Designing a minibinder against the antidote protein HigA

The target was a bacterial HigA family addiction module antidote protein, possibly a single domain of it.

Target sequence: MERRPVHPGSVFLEDVMKPLNLSVTDAARMLGVSRKTLSEFVNEKASLSPEMALRISKATNTSAESWLNMQLKLTIWNARQHEPDNVIPFPLAV

Starting binder sequence: MTKKEEKKKAIKEFGELLEKQVNFYNFLANIPDEEYEKYGYPKGSRETFREKAKALAELIKELA

Co-folded model of the target and the binder:
């Protein structure tokens, strides 16, 4: 994807927390994380960790893997902005 | 209503809520780009709406 993929924090804020009328304070308490931790996630300052994905999964009955797939696309996109130029291809012919 | 039945109902209601979001993003993906400011989004957001709809559909599909 040439465009920056959606950050899972924005999806969580806009499409889960807001429709459920959950504040950052209340959602953080229910997820068992600090308000700062959740705030950094939903404001796209922090990536989705596997632990946070499991907490969201338990809180919402959604798949942790689905949330991590969103993050995976973004993580790969970020890495491609600084794509390495010092890699020698393996000799794949057997 | 048992606790198991209450949880099952709550999960169903949450799925319906997410489905409304999917419908909203699909609607936005099918209107002219010029209309996006009405909804608080910049021009050029069409692919973001499609991406969000797809992501939410995956969440609904895997809803336990």
């Amino acid at each position: 994807m040439e465009r920056r993929p959606v950050h899972p924090g924005s999806v969580f804020l806009e499409d889960v927390m807001k429709p459920l009328n959950l504040s950052v304070t209340d959602a953080a308490r229910m997820l068992g994380v600090s308000r700062k931790t959740l705030s950094e996630f939903v404001n796209e300052k922090a990536s989705l960790s596997p632990e946070m994905a499991l907490r969201i999964s338990k809180a919402t009955n959604t798949s942790a893997e689905s949330w991590l797939n969103m993050q995976l696309k973004l993580t790969i996109w970020n890495a491609r902005q600084h794509e390495p130029d010092n890699v020698i291809p393996f000799p794949l012919a057997v | 209503m048992t606790k198991k039945e209450e949880k099952k109902k709550a999960i169903k209601e949450f799925g319906e809520l997410l489905e409304k979001q999917v419908n909203f993003y699909n609607f936005l993906a099918n209107i002219p780009d010029e209309e996006y400011e009405k909804y608080g989004y910049p021009k050029g957001s069409r692919e973001t709406f499609r991406e969000k709809a797809k992501a939410l559909a995956e969440l609904i599909k895997e809803l336990a």

Every structure and binding outcome described here was computed, not measured.

In round 1, the binder variant Ala10Leu/Glu51Lys/Glu62Ala was predicted to bind far less avidly than its parent, the starting design. It could not be placed reliably on the target. In the parent, Glu51 on helix 3 formed a salt bridge with target Arg3, lay against Pro5 and Val6, and hydrogen-bonded to the Val6 backbone. A lysine there would probably repel Arg3, although the accompanying edits may also have contributed.

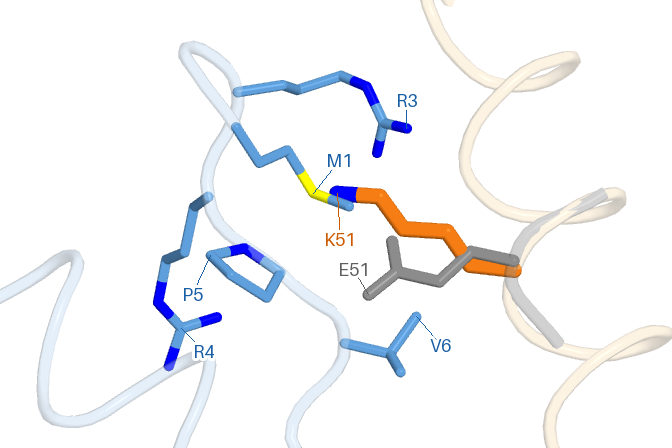
Glu51Lys overlaid on the parent's pose, with the old side chain gray, the new one orange, and target residues including Arg3, Pro5 and Val6 blue. These views use one predicted model apiece and draw its polar contacts as dashes; the description keeps to bonds found in a majority of the models.

Judged against the parent, Leu59Met in round 2 conferred little change in predicted binding and was not kept. Leu59, on helix 3, nestled against target Thr62, Trp67 and Met70. Methionine touched Ser66 and Trp67 instead, while binder Lys52 reached target Val11 and binder Glu62 gained hydrogen bonds to target Ser63 and Ser66. Gains and losses seemingly balanced.

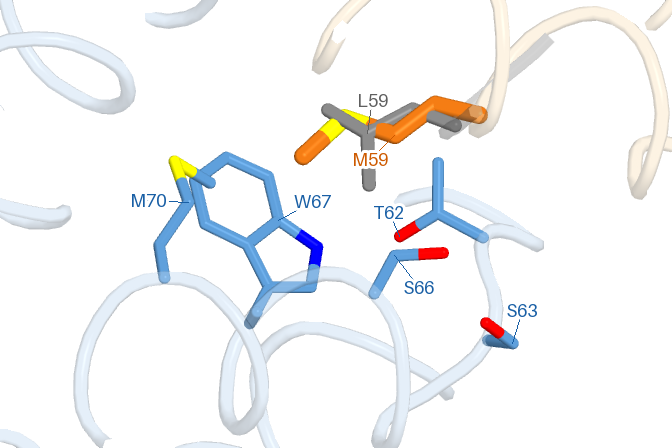
Leu59Met beside target Thr62, Ser66, Trp67 and Met70.

Leu17Ala, in round 3, was a predicted setback. Leu17 on helix 1 had covered target Pro19 and Leu20, whereas alanine made no lasting contact, and binder Leu63 also slipped off target Thr62. A methyl group was probably too short to reach this hydrophobic patch.

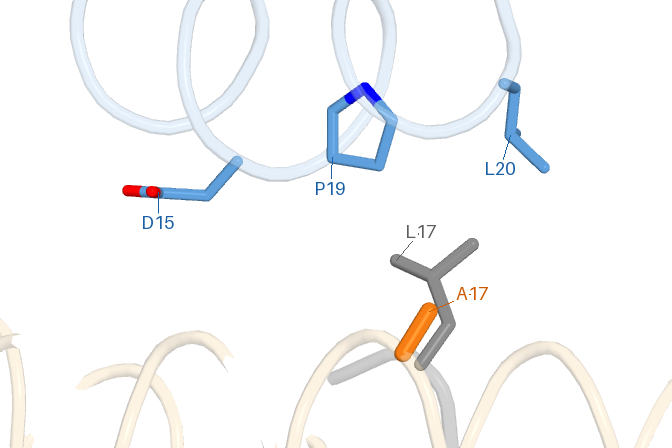
Leu17Ala near target Asp15, Pro19 and Leu20.

The Leu59Gly variant of round 4 was expected to bind much less avidly than the parent. No dependable binding arrangement emerged. Glycine has no side chain to set against target Thr62, Trp67 and Met70, and it tends to destabilize helices; either could explain why it fared so much worse than methionine.

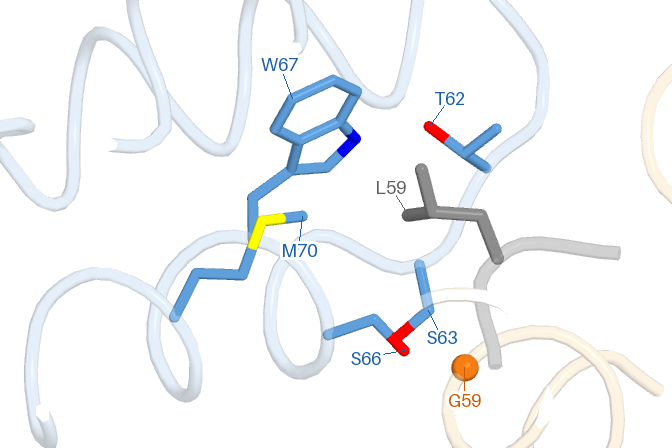
Leu59Gly superimposed on the parent's pose, with target Thr62, Trp67 and Met70.

Relative to the parent, Glu51Trp in round 5 greatly diminished modelled binding. Tryptophan still lay against target Pro5 and Val6 and reached Lys73, but the salt bridge to Arg3 and the hydrogen bond to the Val6 backbone disappeared. A new salt bridge from binder Lys52 to target Asp15 did not make up the loss. This single edit suggested that the carboxylate at position 51 mattered more than bulk.

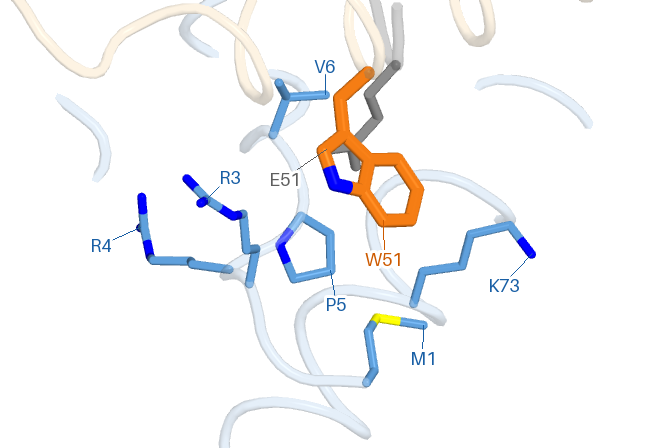
Glu51Trp among target Arg3, Pro5, Val6 and Lys73.

In round 6, Leu17Ile was a predicted improvement, and the variant became the parent. Isoleucine kept the contact with target Pro19 but gave up Leu20, while binder Gln21 now also touched Pro19. Taken with the alanine result, this suggested that position 17 needed a substantial hydrophobic side chain, with the β-branched shape perhaps seating the helix better against the proline.

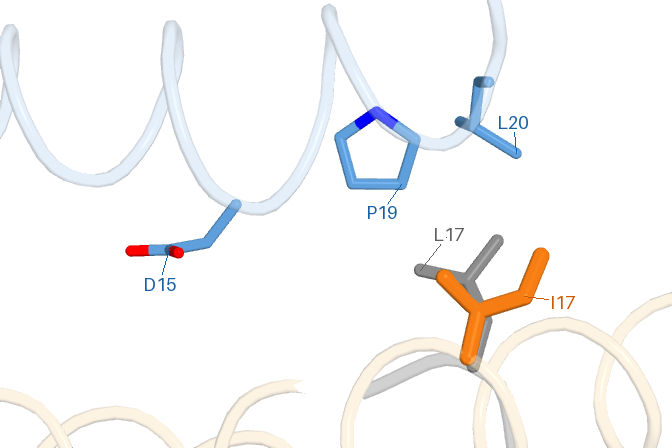
Leu17Ile near target Asp15, Pro19 and Leu20.

Round 7's Val22Ile variant was computed to bind far less avidly than the new parent. Neither side chain at this helix 1 position held a contact with the target, and binder Lys52 even gained a hydrogen bond to target Ser10. The contacts did not explain the loss.

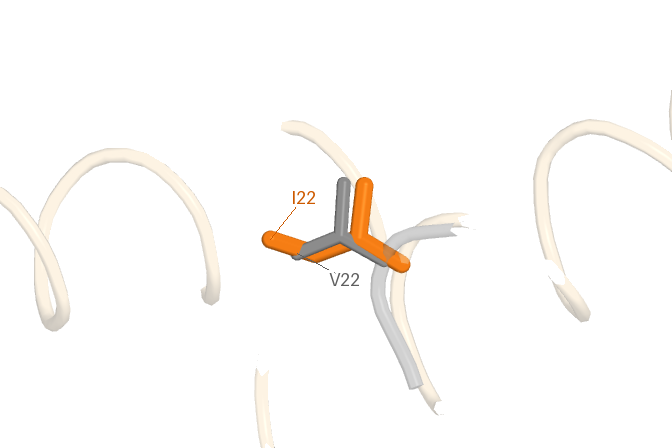
Val22Ile, with no target residue near enough to draw.

Compared with the parent, Glu47Tyr/Glu51Leu/Glu62Arg in round 8 sharply reduced predicted binding. The binder's placement became uncertain. The replaced glutamates all lay on helix 3, where Glu47 and Glu51 had engaged target Arg3 and Glu62 had touched target Ser63. Losing the Glu51 carboxylate was a plausible cause, given round 5, but the edits could not be separated.

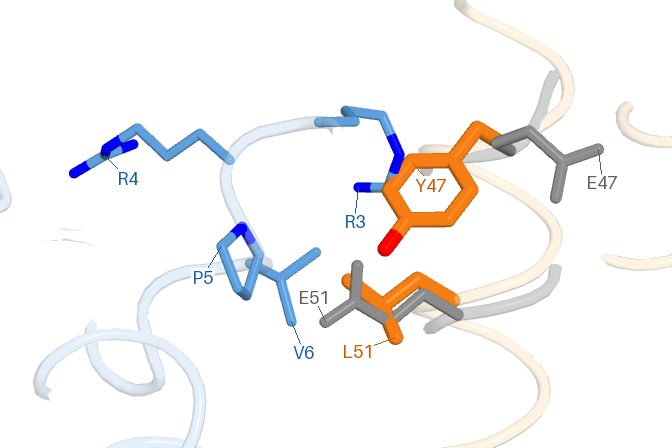
Glu51Leu and Glu47Tyr overlaid on the parent's pose, near target Arg3, Pro5 and Val6.

Phe14Glu/Leu18Arg/Ala64Ser, in round 9, was modelled as a large setback. No convincing complex formed. Phe14 on helix 1 had rested on target Val16, Leu20 and Thr60, whereas binder Leu18 and Ala64 only grazed the target. Burying a charge on a largely nonpolar surface is costly, which made Phe14Glu a reasonable suspect, though it was not tested alone.

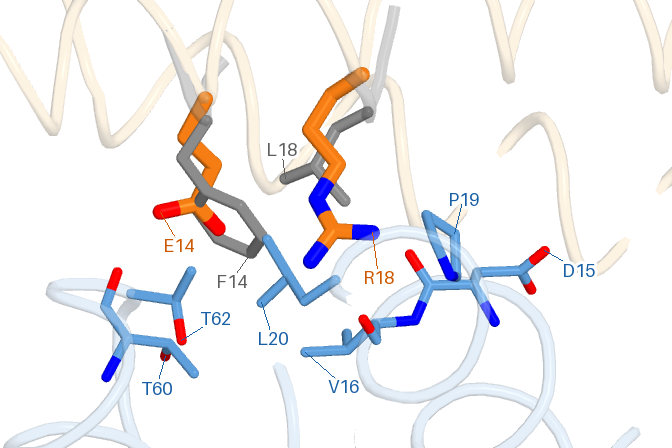
Phe14Glu and Leu18Arg superimposed on the parent's pose, with target Asp15, Val16, Leu20 and Thr60.

In round 10, the Lys20Asn/Glu62Asp variant was predicted to bind more avidly than the parent, and both edits were carried forward. Binder position 20 had no persistent contact before or after. Glu62 had merely leaned on target Ser63, whereas Asp62 lay against Thr62 and Ser63 and hydrogen-bonded to the Ser63 backbone and to the Ser63 and Ser66 side chains. The shorter acid probably placed its carboxylate better, although a contribution from Lys20Asn could not be excluded.

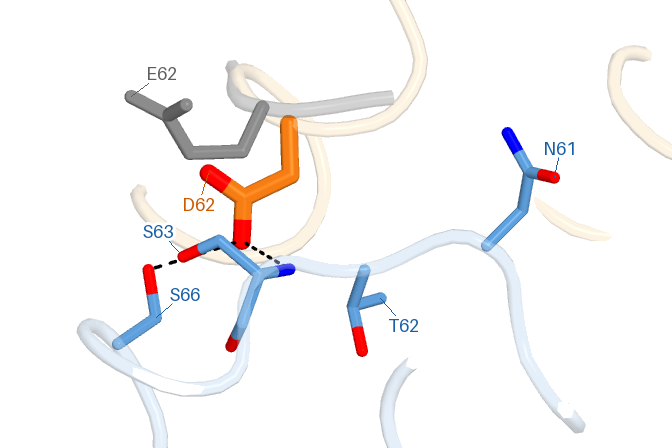
Glu62Asp beside target Thr62, Ser63 and Ser66.

Judged against this parent, Glu6Leu/Gly15Ala/Glu19Gln in round 11 conferred weaker computed binding. None of these helix 1 positions steadily engaged the target in either design. Binder Leu63 regained its contact with target Thr62, which left the decline unexplained.

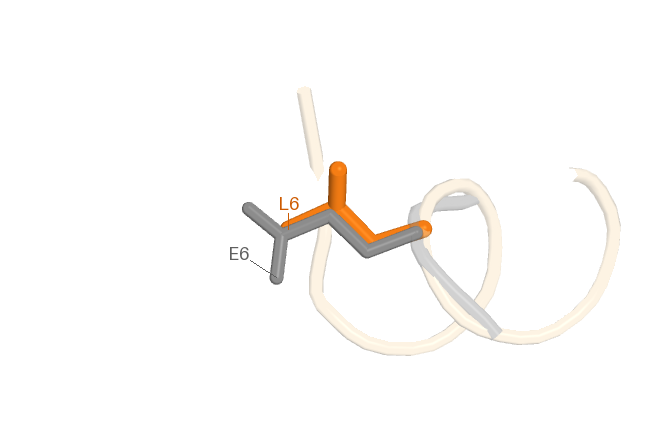
Glu6Leu, with no target residue within drawing distance.

Glu19Gln/Val22Ile, in round 12, was a predicted setback. Both binder positions remained without stable target contacts, so the interface offered no reason. The direction matched that of Val22Ile alone, although the drop was smaller.

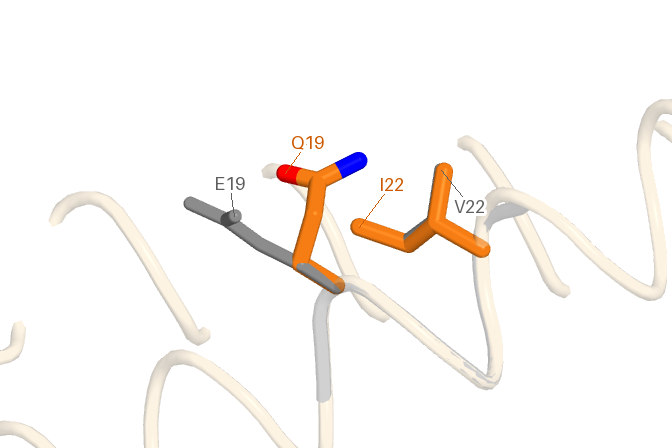
Glu19Gln and Val22Ile, with no target residue close enough to show.

The Lys4Glu/Gly15Ala/Ile60Lys variant of round 13 was expected to bind about as well as the parent and was not adopted. The edited residues made no lasting target contacts. Binder Leu56 newly touched target Val11, without evident net benefit.

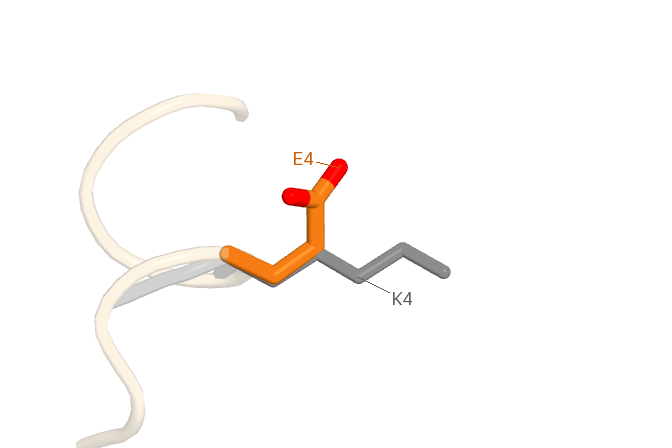
Lys4Glu, with no target residue near enough to appear.

Set against the parent, Gly15Ala/Ser45Glu/Ile60Lys in round 14 improved predicted binding, and this variant became the parent. Binder Leu56 again reached target Val11, and none of the edited residues held a target contact. Since the same gain appeared in round 13, contacts did not account for the difference. Ser45Glu on helix 3 may have helped, or Lys4Glu may earlier have masked a benefit of the shared edits, such as alanine steadying helix 1.

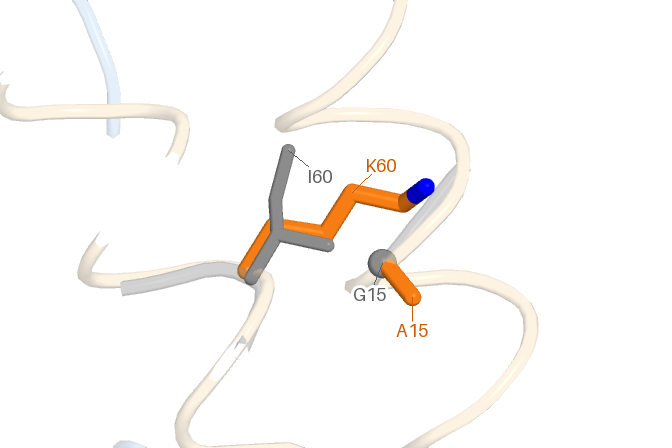
Gly15Ala and Ile60Lys, with no target residue close enough to draw.

In round 15, Lys7Leu/Asn30Asp/Glu51Lys was computed to be a severe setback. The binder found no well-defined position. Its Lys7 had only brushed target Asn61 and its Asn30 had no regular partner on the target, so the charge reversal facing target Arg3 was the likeliest cause, consistent with round 1 but again not isolated.

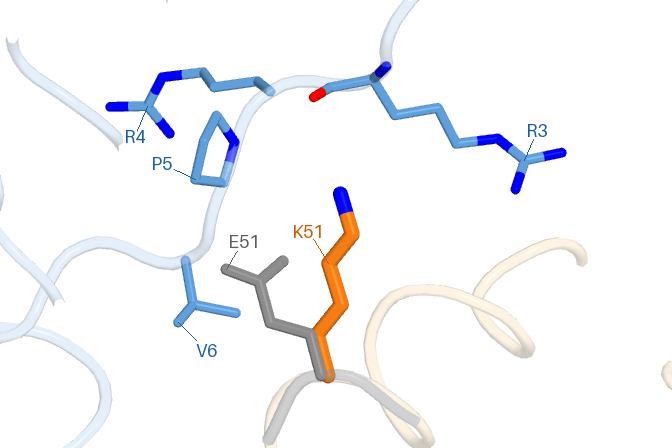
Glu51Lys near target Arg3, Pro5 and Val6.

Round 16's Ile11Val/Tyr25Phe/Leu59Phe variant was predicted to bind far less avidly than the parent. It gave no trustworthy complex. Valine shortened the side chain that touched target Asn61, Tyr25Phe removed the hydroxyl that hydrogen-bonded to target Asp15, and Leu59Phe put a rigid ring where leucine had fitted against target Thr62, Trp67 and Met70. Any of these seemingly conservative changes could have contributed.

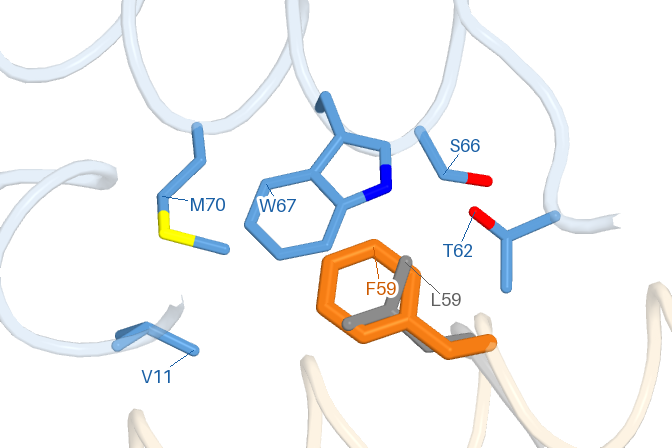
Leu59Phe among target Val11, Thr62, Trp67 and Met70.

Relative to the parent, Ile11Val/Ile17Pro/Glu58Asp in round 17 greatly weakened modelled binding. The binding mode could not be resolved. Proline lacks the backbone amide hydrogen that a helix relies on, so it may have distorted helix 1 where Ile17 met target Pro19. Shortening binder Ile11, or Glu58, which skimmed target Ser66, may have added to the loss.

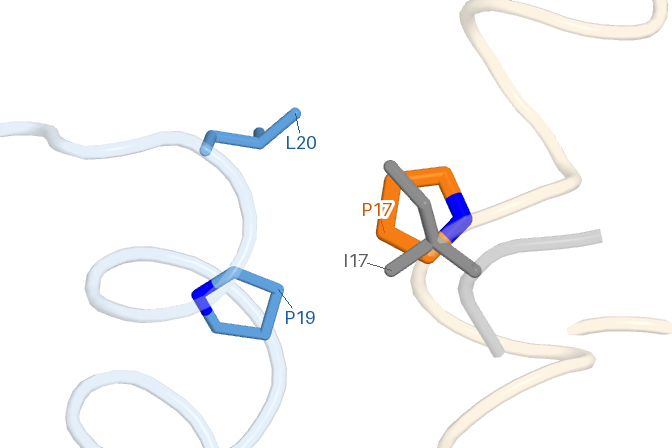
Ile17Pro beside target Pro19 and Leu20.

Ala55Ser/Glu58Gln/Leu59Val, in round 18, was predicted to be a major setback. On helix 3, Ser55 still touched target Met70, but Val59 no longer reached it, and Gln58 lost the glancing contact with target Ser66. Binder Asp62 also lost its contact with target Thr62 and its hydrogen bonds to the Ser63 backbone and Ser66. A shorter residue at 59 and a more polar one at 55 may together have unsettled this stretch.

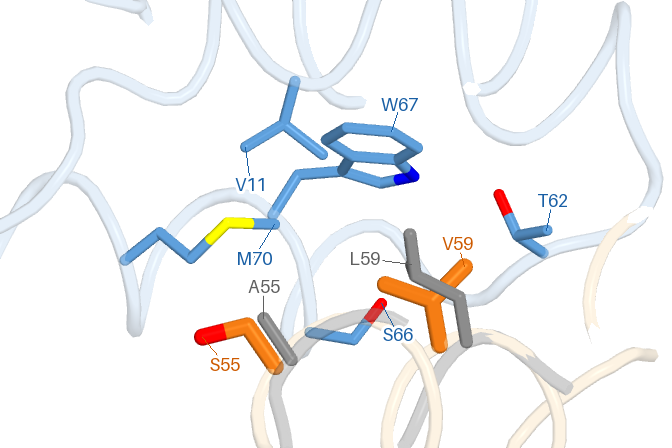
Leu59Val and Ala55Ser near target Thr62, Ser66, Trp67 and Met70.

The best design overall came from round 14 and carried Gly15Ala/Leu17Ile/Lys20Asn/Ser45Glu/Ile60Lys/Glu62Asp. It was predicted to bind far better than the starting design, with a confidently modelled interface.

Final binder sequence: MTKKEEKKKAIKEFAEILENQVNFYNFLANIPDEEYEKYGYPKGERETFREKAKALAELKKDLA

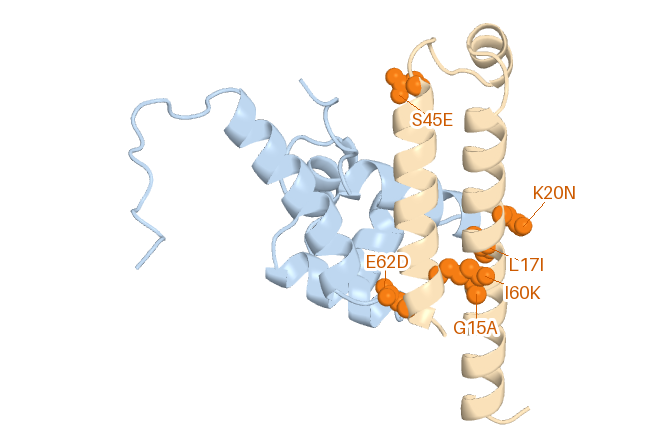
The whole final complex, with the target pale blue, the binder pale orange, and side chains that differ from the start as orange spheres.

Taken together, the predictions favored a binder that combined fitted hydrophobic side chains with well-placed acids. On helix 3, they favored glutamate at 51 for target Arg3 and the Val6 backbone, and leucine at 59 for target Thr62, Trp67 and Met70, with methionine tolerated. Aspartate at 62 appeared to suit target Ser63 and Ser66, though it arrived with another edit. Binder Ala55 against target Met70 and binder Leu56 against target Val11 and Asp15 filled out this face.

On helix 1, the predictions favored isoleucine at 17 against target Pro19. The best design also kept Ile11 against target Asn61, aromatic Phe14 on target Val16, Leu20 and Thr60, and Gln21 and Tyr25 as hydrogen-bond donors to target Asp15, although none of these was tested alone.

The predictions argued against removing the acid at binder position 51, cutting 17 down to alanine or 59 to glycine, and replacing Val22 with isoleucine, even though it made no lasting target contact. Less directly, they disfavored a charge at 14, proline within helix 1, and phenylalanine or valine at 59.